# Side-chain recognition between a minibinder and PasA

The minibinder covered a largely helical surface of PasA, a protein from Pseudomonadota. A nonpolar patch of alanine, leucine and phenylalanine side chains lay beside a more polar area, with loops at the margins.

Target sequence: MSNPRALANQKLYHARILIDAWQDALQAQQIASSTLQQAFGLAICDYLAGAYGWFLLEIAQPPEMPAAPPRRCADLPAVAQGRVVPPEILEFQQLEGEAWLAQILDPVFGPAAASPAGLPMKSPSNLALVSEQGFSPGEAERWHARLGDLFERMSDSLDEY

Starting binder, 66 residues: SSSSSSSERERERERKKKKLIKKLKKKAKTASKNQRPLIFAMILSLENRGSAKAIKIFSKLLKELN

Here is the predicted structure of the unmutated complex.
Amino acid sequence: MSNPRALANQKLYHARILIDAWQDALQAQQIASSTLQQAFGLAICDYLAGAYGWFLLEIAQPPEMPAAPPRRCADLPAVAQGRVVPPEILEFQQLEGEAWLAQILDPVFGPAAASPAGLPMKSPSNLALVSEQGFSPGEAERWHARLGDLFERMSDSLDEY
Amino acid sequence: SSSSSSSERERERERKKKKLIKKLKKKAKTASKNQRPLIFAMILSLENRGSAKAIKIFSKLLKELN
């Protein structure tokens, strides 16, 4: 029942379904692209972040499994207490500084992104320059693949011994 | 002793989240075929985590769908 690896893979699967639905909705051209991004983008990032958190628990193997996954390595008790952690956790701590994982864990798009850091933006063209809205189905697909590849490689290593 | 005010804010967010999920589920019953996947994505996000930011954004999106 409480199998962190299975929960992580389930979240990845649901994220893929949401990505496909987002692409279908964009092709249907019935709803504004910004509206679709706000809803699907947030949902996909929530599921990818959940998959990441459950996989952190798979690596860390805490003595009691929490009801909800951590968001970041720092939310693991061993990391918060400064204790020795597996090398995989140290690797993920570094990856959390990369833009793709940082955006999964703290996504910014839509009207809230139109005025970052509280700065009033009068020129919409400035917002269009940041990776053309920062998150698209293509970006979601690449980030999903990156997480899936990491999970698969680390799972193979964990299963060997 | 009201040193747990952050816990009270979390409970309030949970109430707002549940109320919004109810509204979204009701809207899904009358929504067009093209709107339903969008509404379900919002519900799934709220059920998975439901951050304060998501609650704010999805409340605005729901009003725009009407």

All structures and effects described here were obtained by computation, not by experiment.

Helix 2 of the binder laid Leu38, Ala41 and Met42 over the patch around target Ala39 and Phe40. Farther along that helix, Ser45 and Asn48 formed hydrogen bonds with target Asp46 and Lys11, respectively. Helix 3 set Ile57, Phe58 and Leu61 against the target stretch from Thr35 to Leu42. Each variant was made from the best design so far, called the parent, and compared with it.

## 1. L44G

The first variant carried L44G, and predicted affinity for the target improved. Leu44, in binder helix 2, had rested against target Tyr47, which glycine only grazed. Binder Leu38 also lost contact with target Thr35, and binder Asn48 lost its hydrogen bond to the target Asp46 backbone. These losses did not explain the gain, although removing the side chain may have eased crowding near Tyr47. The variant became the parent.

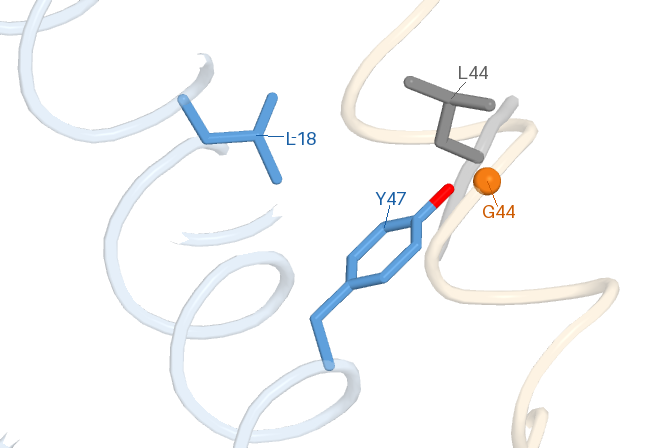
L44G beside target Leu18 and Tyr47, with the old side chain in gray, the new residue in orange and target residues in blue. Throughout, dashed lines are the polar contacts of just the one model drawn; the text follows the consensus of the predictions, so the two can differ.

## 2. N34D+A41E

Owing to N34D+A41E, the complex was predicted to weaken greatly. Asn34, in a binder loop, had touched target Gln30, and Ala41 in helix 2 had lain against target Phe40. The variant could not be placed reliably on the target, so its contacts were unknown. Burying a carboxylate against a nonpolar ring was a plausible cause, but the two changes were not tested separately. Neither was kept.

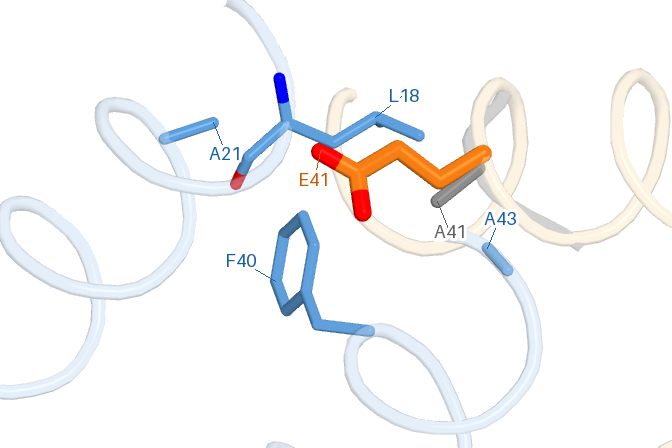
A41E, with the variant superimposed on the parent's pose, near target Leu18, Ala21, Phe40 and Ala43.

## 3. L38F

The prediction for L38F was much weaker binding. Leu38 in binder helix 2 had contacted target Leu36, Ala39 and Phe40; phenylalanine retained these partners and added Ile31 and Thr35. Wider contact evidently did not mean a better fit, perhaps because the rigid ring was too bulky to let the helices sit closely. Leucine stayed in the parent.

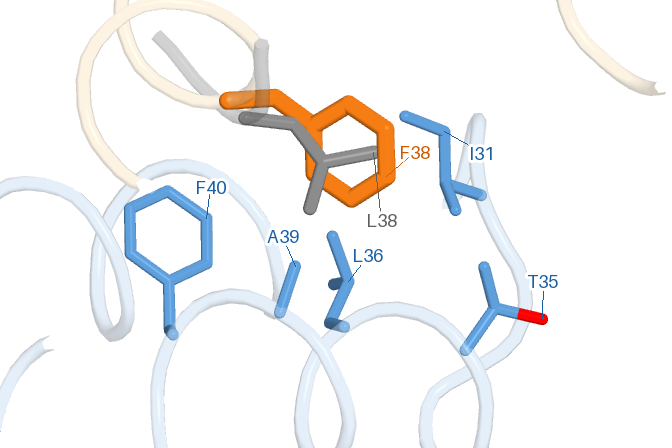
L38F among target Ile31, Thr35, Leu36, Ala39 and Phe40.

## 4. L61F

With L61F, computed affinity for the target fell sharply. Leu61 in binder helix 3 had touched target Thr35, and phenylalanine reached target Gln38 as well. Elsewhere, binder Met42 parted from target Ala39, and binder Asn48 no longer packed against target Lys11. Added bulk on one helix may therefore have disturbed the seating of the other. The change was discarded.

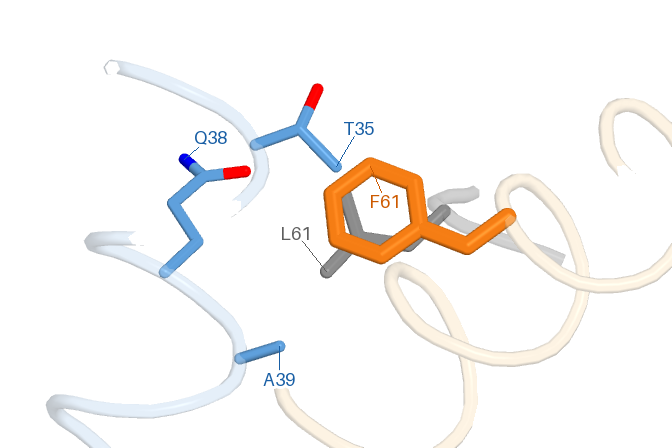
L61F beside target Thr35, Gln38 and Ala39.

## 5. G44Y+F58Y

As a result of G44Y+F58Y, the modelled complex became much weaker. Binder Tyr44 restored packing against target Tyr47. In helix 3, Tyr58 kept the contacts of Phe58 with target Ala39 and Leu42 and added hydrogen bonds to the backbone of Ala39 and Ala43. However, binder Asn34 lost its packing against target Gln30, as did binder Asn48 against target Lys11 and Tyr47. Renewed crowding at position 44 or the cost of burying a hydroxyl at 58 could have been responsible. The parent was retained.

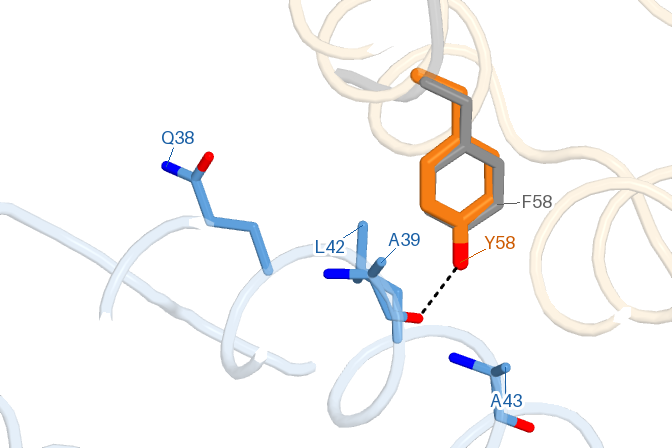
F58Y beside target Gln38, Ala39, Leu42 and Ala43.

## 6. N48L+R49Y

The pair N48L+R49Y was predicted to weaken binding. In the parent, binder Asn48 formed hydrogen bonds with target Lys11 and Tyr47, whereas leucine merely lay against Asp46 and Tyr47. Arg49, in the following binder loop, had contacted target Asp46 and Arg71. Tyrosine kept both partners, reached target Ala49, Gly50 and Pro69, and bonded to the backbone of the first two. The lost asparagine bonds may have outweighed these additions, though either change could have been costly. Both were dropped.

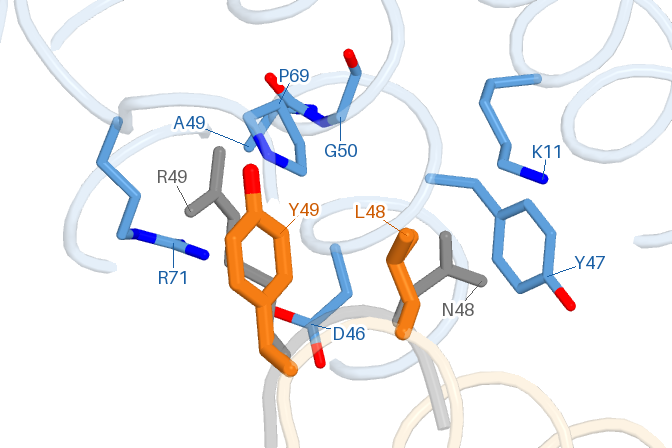
N48L+R49Y with target Lys11, Asp46, Tyr47, Ala49, Gly50, Pro69 and Arg71.

## 7. K53Q

The next change was K53Q, and predicted affinity rose. Lys53 in binder helix 3 had formed a hydrogen bond to the backbone of target Pro107. Glutamine bonded to the backbone of both Pro107 and Phe109. An amide can donate and accept hydrogen bonds, whereas the lysine ammonium group only donates, and this probably suited the exposed peptide groups of the target loop. The variant became the parent.

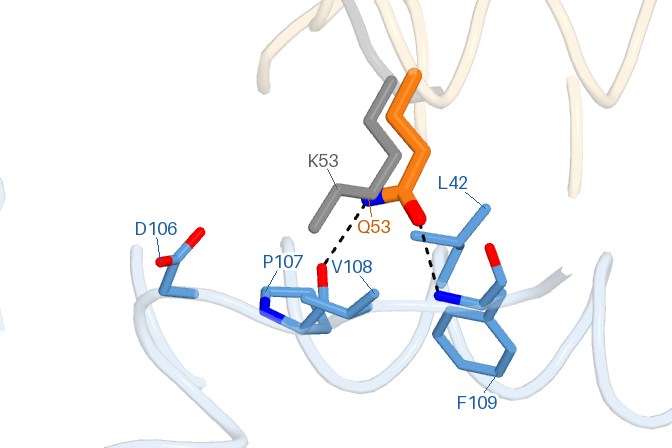
K53Q near target Leu42, Asp106, Pro107, Val108 and Phe109.

## 8. N34A+L61V

After N34A+L61V, the modelled complex remained about as stable as before. Binder Ala34 still touched target Gln30, while Val61 kept the leucine's contact with target Thr35 and added Ala39. Among other shifts, target Tyr47 exchanged a hydrogen bond with binder Asn48 for one with the Gly44 backbone. The smaller side chains appeared adequate in combination, but offered no advantage and were not carried forward.

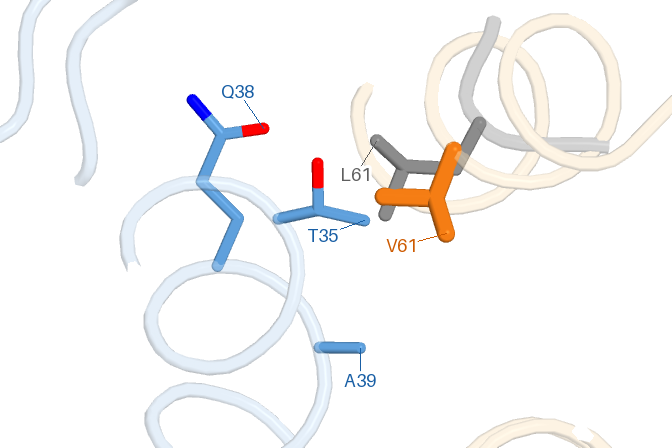
L61V beside target Thr35, Gln38 and Ala39.

## 9. R49Y

Taken alone, R49Y was expected from the model to weaken binding. Tyrosine in this binder loop preserved the contacts with target Asp46 and Arg71, and replaced a close approach of like charges with a hydrogen bond to Arg71. It also removed a positive charge from beside Asp46. The result suggested that attraction to the aspartate mattered more than repulsion from the target arginine. Arg49 was retained.

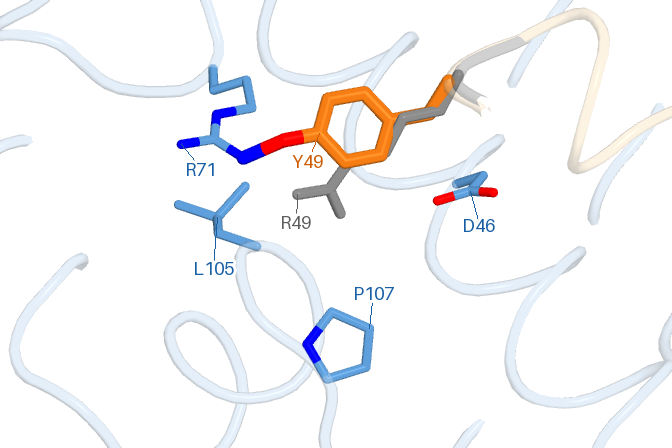
R49Y near target Asp46, Arg71, Leu105 and Pro107.

## 10. R49K+Q53S

For R49K+Q53S, computed affinity dropped steeply. No dependable bound arrangement emerged, leaving unknown the fate of the contacts from binder Arg49 to target Asp46 and Arg71, and from binder Gln53 to the target loop. Lysine preserves charge but lacks the broad guanidinium group, and serine may have been too short to reach the backbone of Pro107 and Phe109. The loss could not be assigned to either change, and the parent stood.

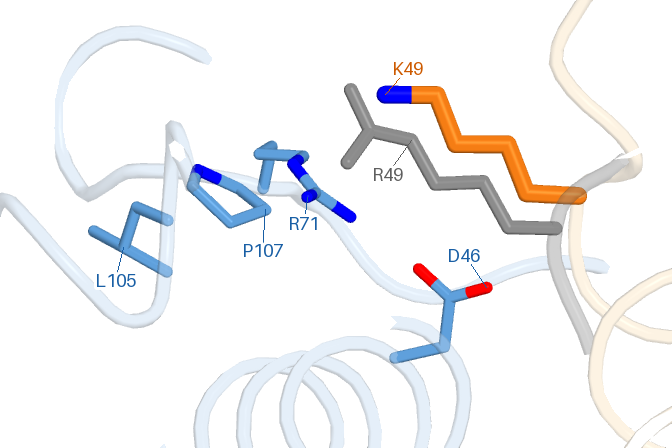
R49K near target Asp46, Arg71, Leu105 and Pro107.

## 11. N34H+L38V

Owing to N34H+L38V, the complex was predicted to strengthen. Binder His34 lay against target Gln30, as asparagine had. Binder Leu38 had packed against target Thr35, Leu36, Ala39 and Phe40, whereas valine only brushed Ile31, Leu36, Ala39 and Phe40. The contacts gave no clear reason for the gain. A preference for less bulk at binder position 38 would agree with L38F, but histidine may also have contributed. Both changes passed into the parent.

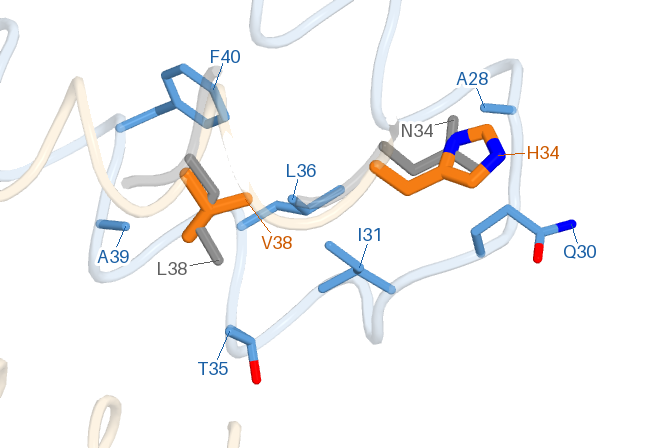
N34H+L38V with target Ala28, Gln30, Ile31, Thr35, Leu36, Ala39 and Phe40.

## 12. L61D

The prediction for L61D was essentially unchanged binding. Binder Leu61 now touched target Thr35, Gln38 and Ala39, of which aspartate kept only Thr35; binder Asn48 gained packing against target Asp46. Tolerance of a short, charged side chain suggested that this part of helix 3 lay at a partly solvated rim. The parent kept leucine.

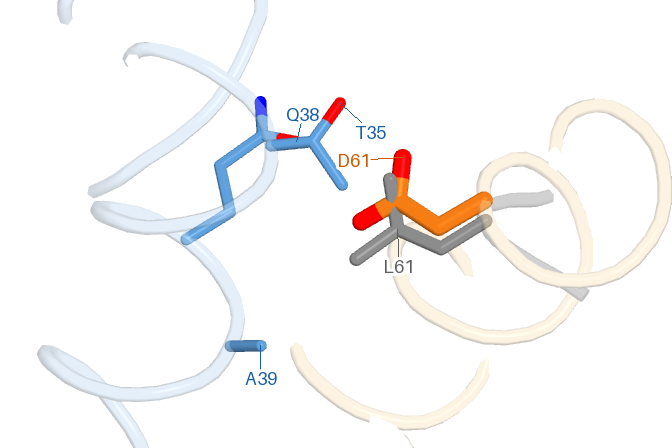
L61D beside target Thr35, Gln38 and Ala39.

## 13. H34V+R49F

This variant carried H34V+R49F, and predicted affinity declined. Binder Val34 maintained the contact with target Gln30 and added Ile31. Binder Phe49 touched target Asp46, Ala49, Gly50 and Arg71, but could not form the salt bridge that Arg49 made with Asp46 in this parent. As with R49Y, an aromatic ring seemed a poor substitute for that charge, although an effect of Val34 could not be excluded. Neither change was adopted.

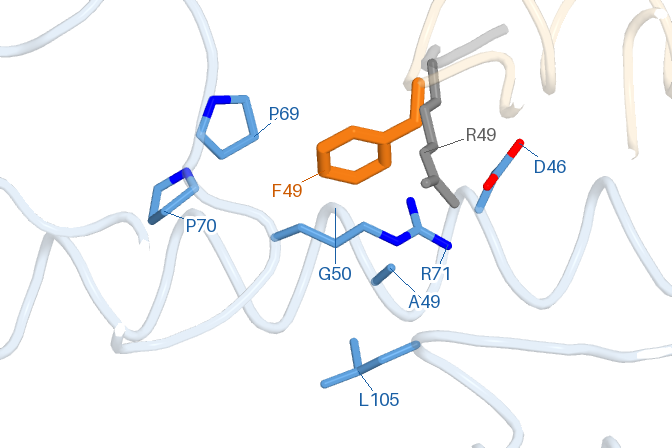
R49F with target Asp46, Ala49, Gly50, Pro69, Pro70, Arg71 and Leu105.

## 14. K60H

Following K60H, the modelled complex held together about as well as before. Neither lysine nor histidine at this position in binder helix 3 made a persistent contact with the target, which probably accounted for the indifference. Binder Val38 gained packing against target Phe40, while binder Asn48 lost packing against target Lys11. The change was not kept.

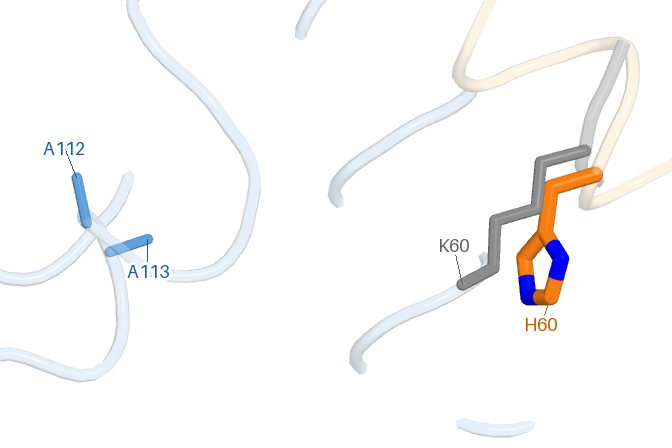
K60H with target Ala112 and Ala113.

## 15. A41M

The change A41M was predicted to weaken binding severely. Binder Ala41 had touched target Phe40, and methionine extended to Leu18 and Ala39 as well. Along the same binder helix, however, Met42 lost target Ala39, and Ser45 lost both its contact with target Ala43 and its hydrogen bond to Asp46. The longer side chain probably acted as a wedge beneath helix 2. Alanine was retained.

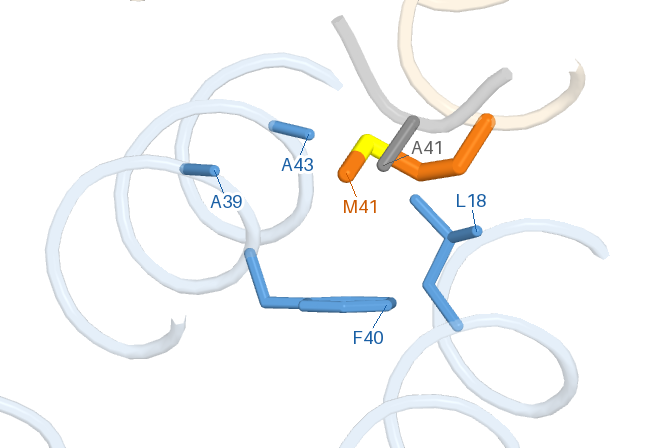
A41M among target Leu18, Ala39, Phe40 and Ala43.

## 16. F58W

With F58W, computed affinity for the target decreased. Tryptophan in binder helix 3 kept the phenylalanine's contacts with target Ala39 and Leu42, added Ala43, and formed a hydrogen bond to the backbone of target Gln38. Further contacts appeared elsewhere, so the decline had no evident source among them. The larger, more polar ring may have fitted this site less comfortably. Phe58 remained.

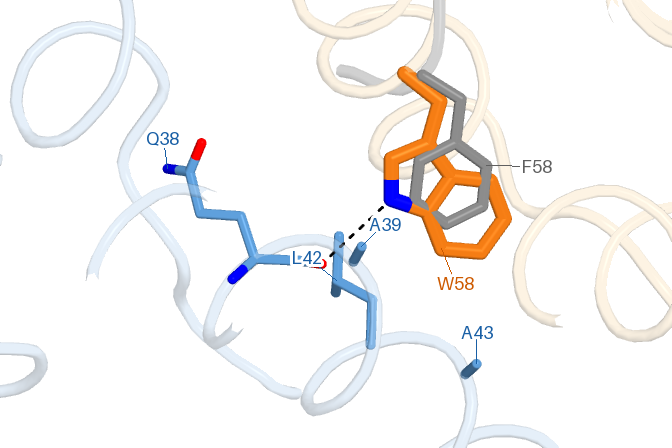
F58W beside target Gln38, Ala39, Leu42 and Ala43.

## 17. L61V

On its own, L61V was predicted to leave binding much the same. Binder Val61 kept target Thr35 but gave up Gln38 and Ala39. Hydrogen bonds appeared from the binder Gly44 backbone to target Tyr47 and from binder Asn48 to target Asp46, while binder Gln53 lost its bond to target Phe109. These shifts may have offset one another, and the parent was not replaced.

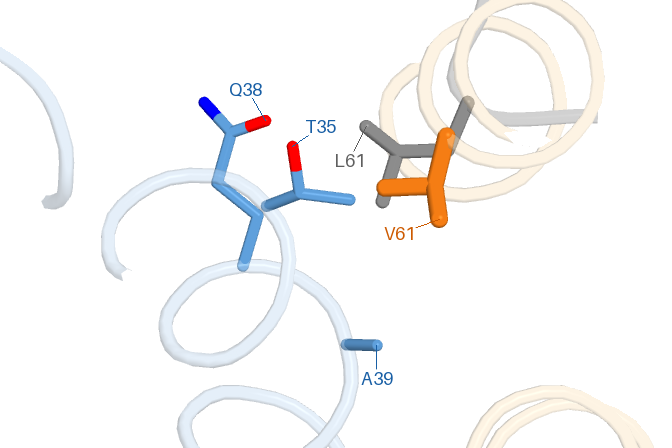
L61V near target Thr35, Gln38 and Ala39.

## The resulting design and the preferences of PasA

The best design was variant 11, which carried N34H+L38V+L44G+K53Q relative to the start. Its interface was modelled with confidence, and its predicted binding was far better than that of the starting binder.

Final sequence: SSSSSSSERERERERKKKKLIKKLKKKAKTASKHQRPVIFAMIGSLENRGSAQAIKIFSKLLKELN

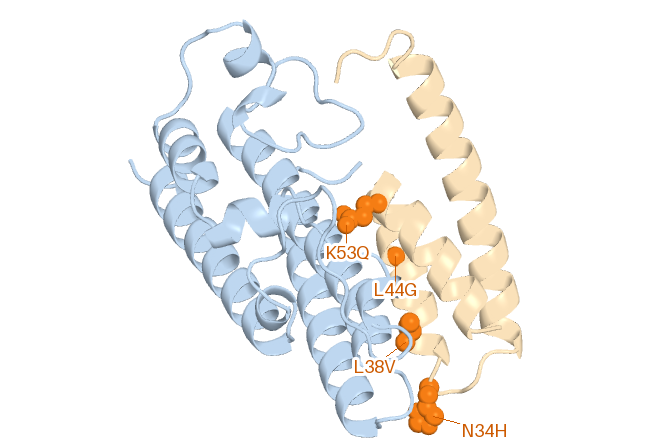
The final complex, with the target in pale blue, the binder in pale orange and the side chains changed from the start as orange spheres.

The predictions favored small side chains where binder helix 2 crossed the target: alanine at 41 against target Phe40, glycine at 44 opposite target Tyr47, and valine at 38, the last tested only together with His34. Binder Met42, Ile57 and Phe58 supplied nonpolar packing around target Ala39 and Leu42, with phenylalanine preferred to tryptophan at 58.

In the polar region, the predictions favored glutamine at binder position 53 for the backbone of target Pro107 and Phe109, and arginine at 49 for target Asp46, despite the nearby Arg71. Binder Ser45 and Asn48 provided hydrogen bonds to target Asp46 and Lys11, although neither was changed alone. Binder position 60 tolerated histidine, and 61 tolerated valine or aspartate.

The models disfavored added bulk at binder positions 38, 41 and 61 and aromatic replacements for Arg49, and gave less certain evidence against a negative charge at 41. Larger side chains repeatedly touched more of PasA yet lowered predicted affinity, suggesting that this surface called for closely seated helices and well-matched polar groups.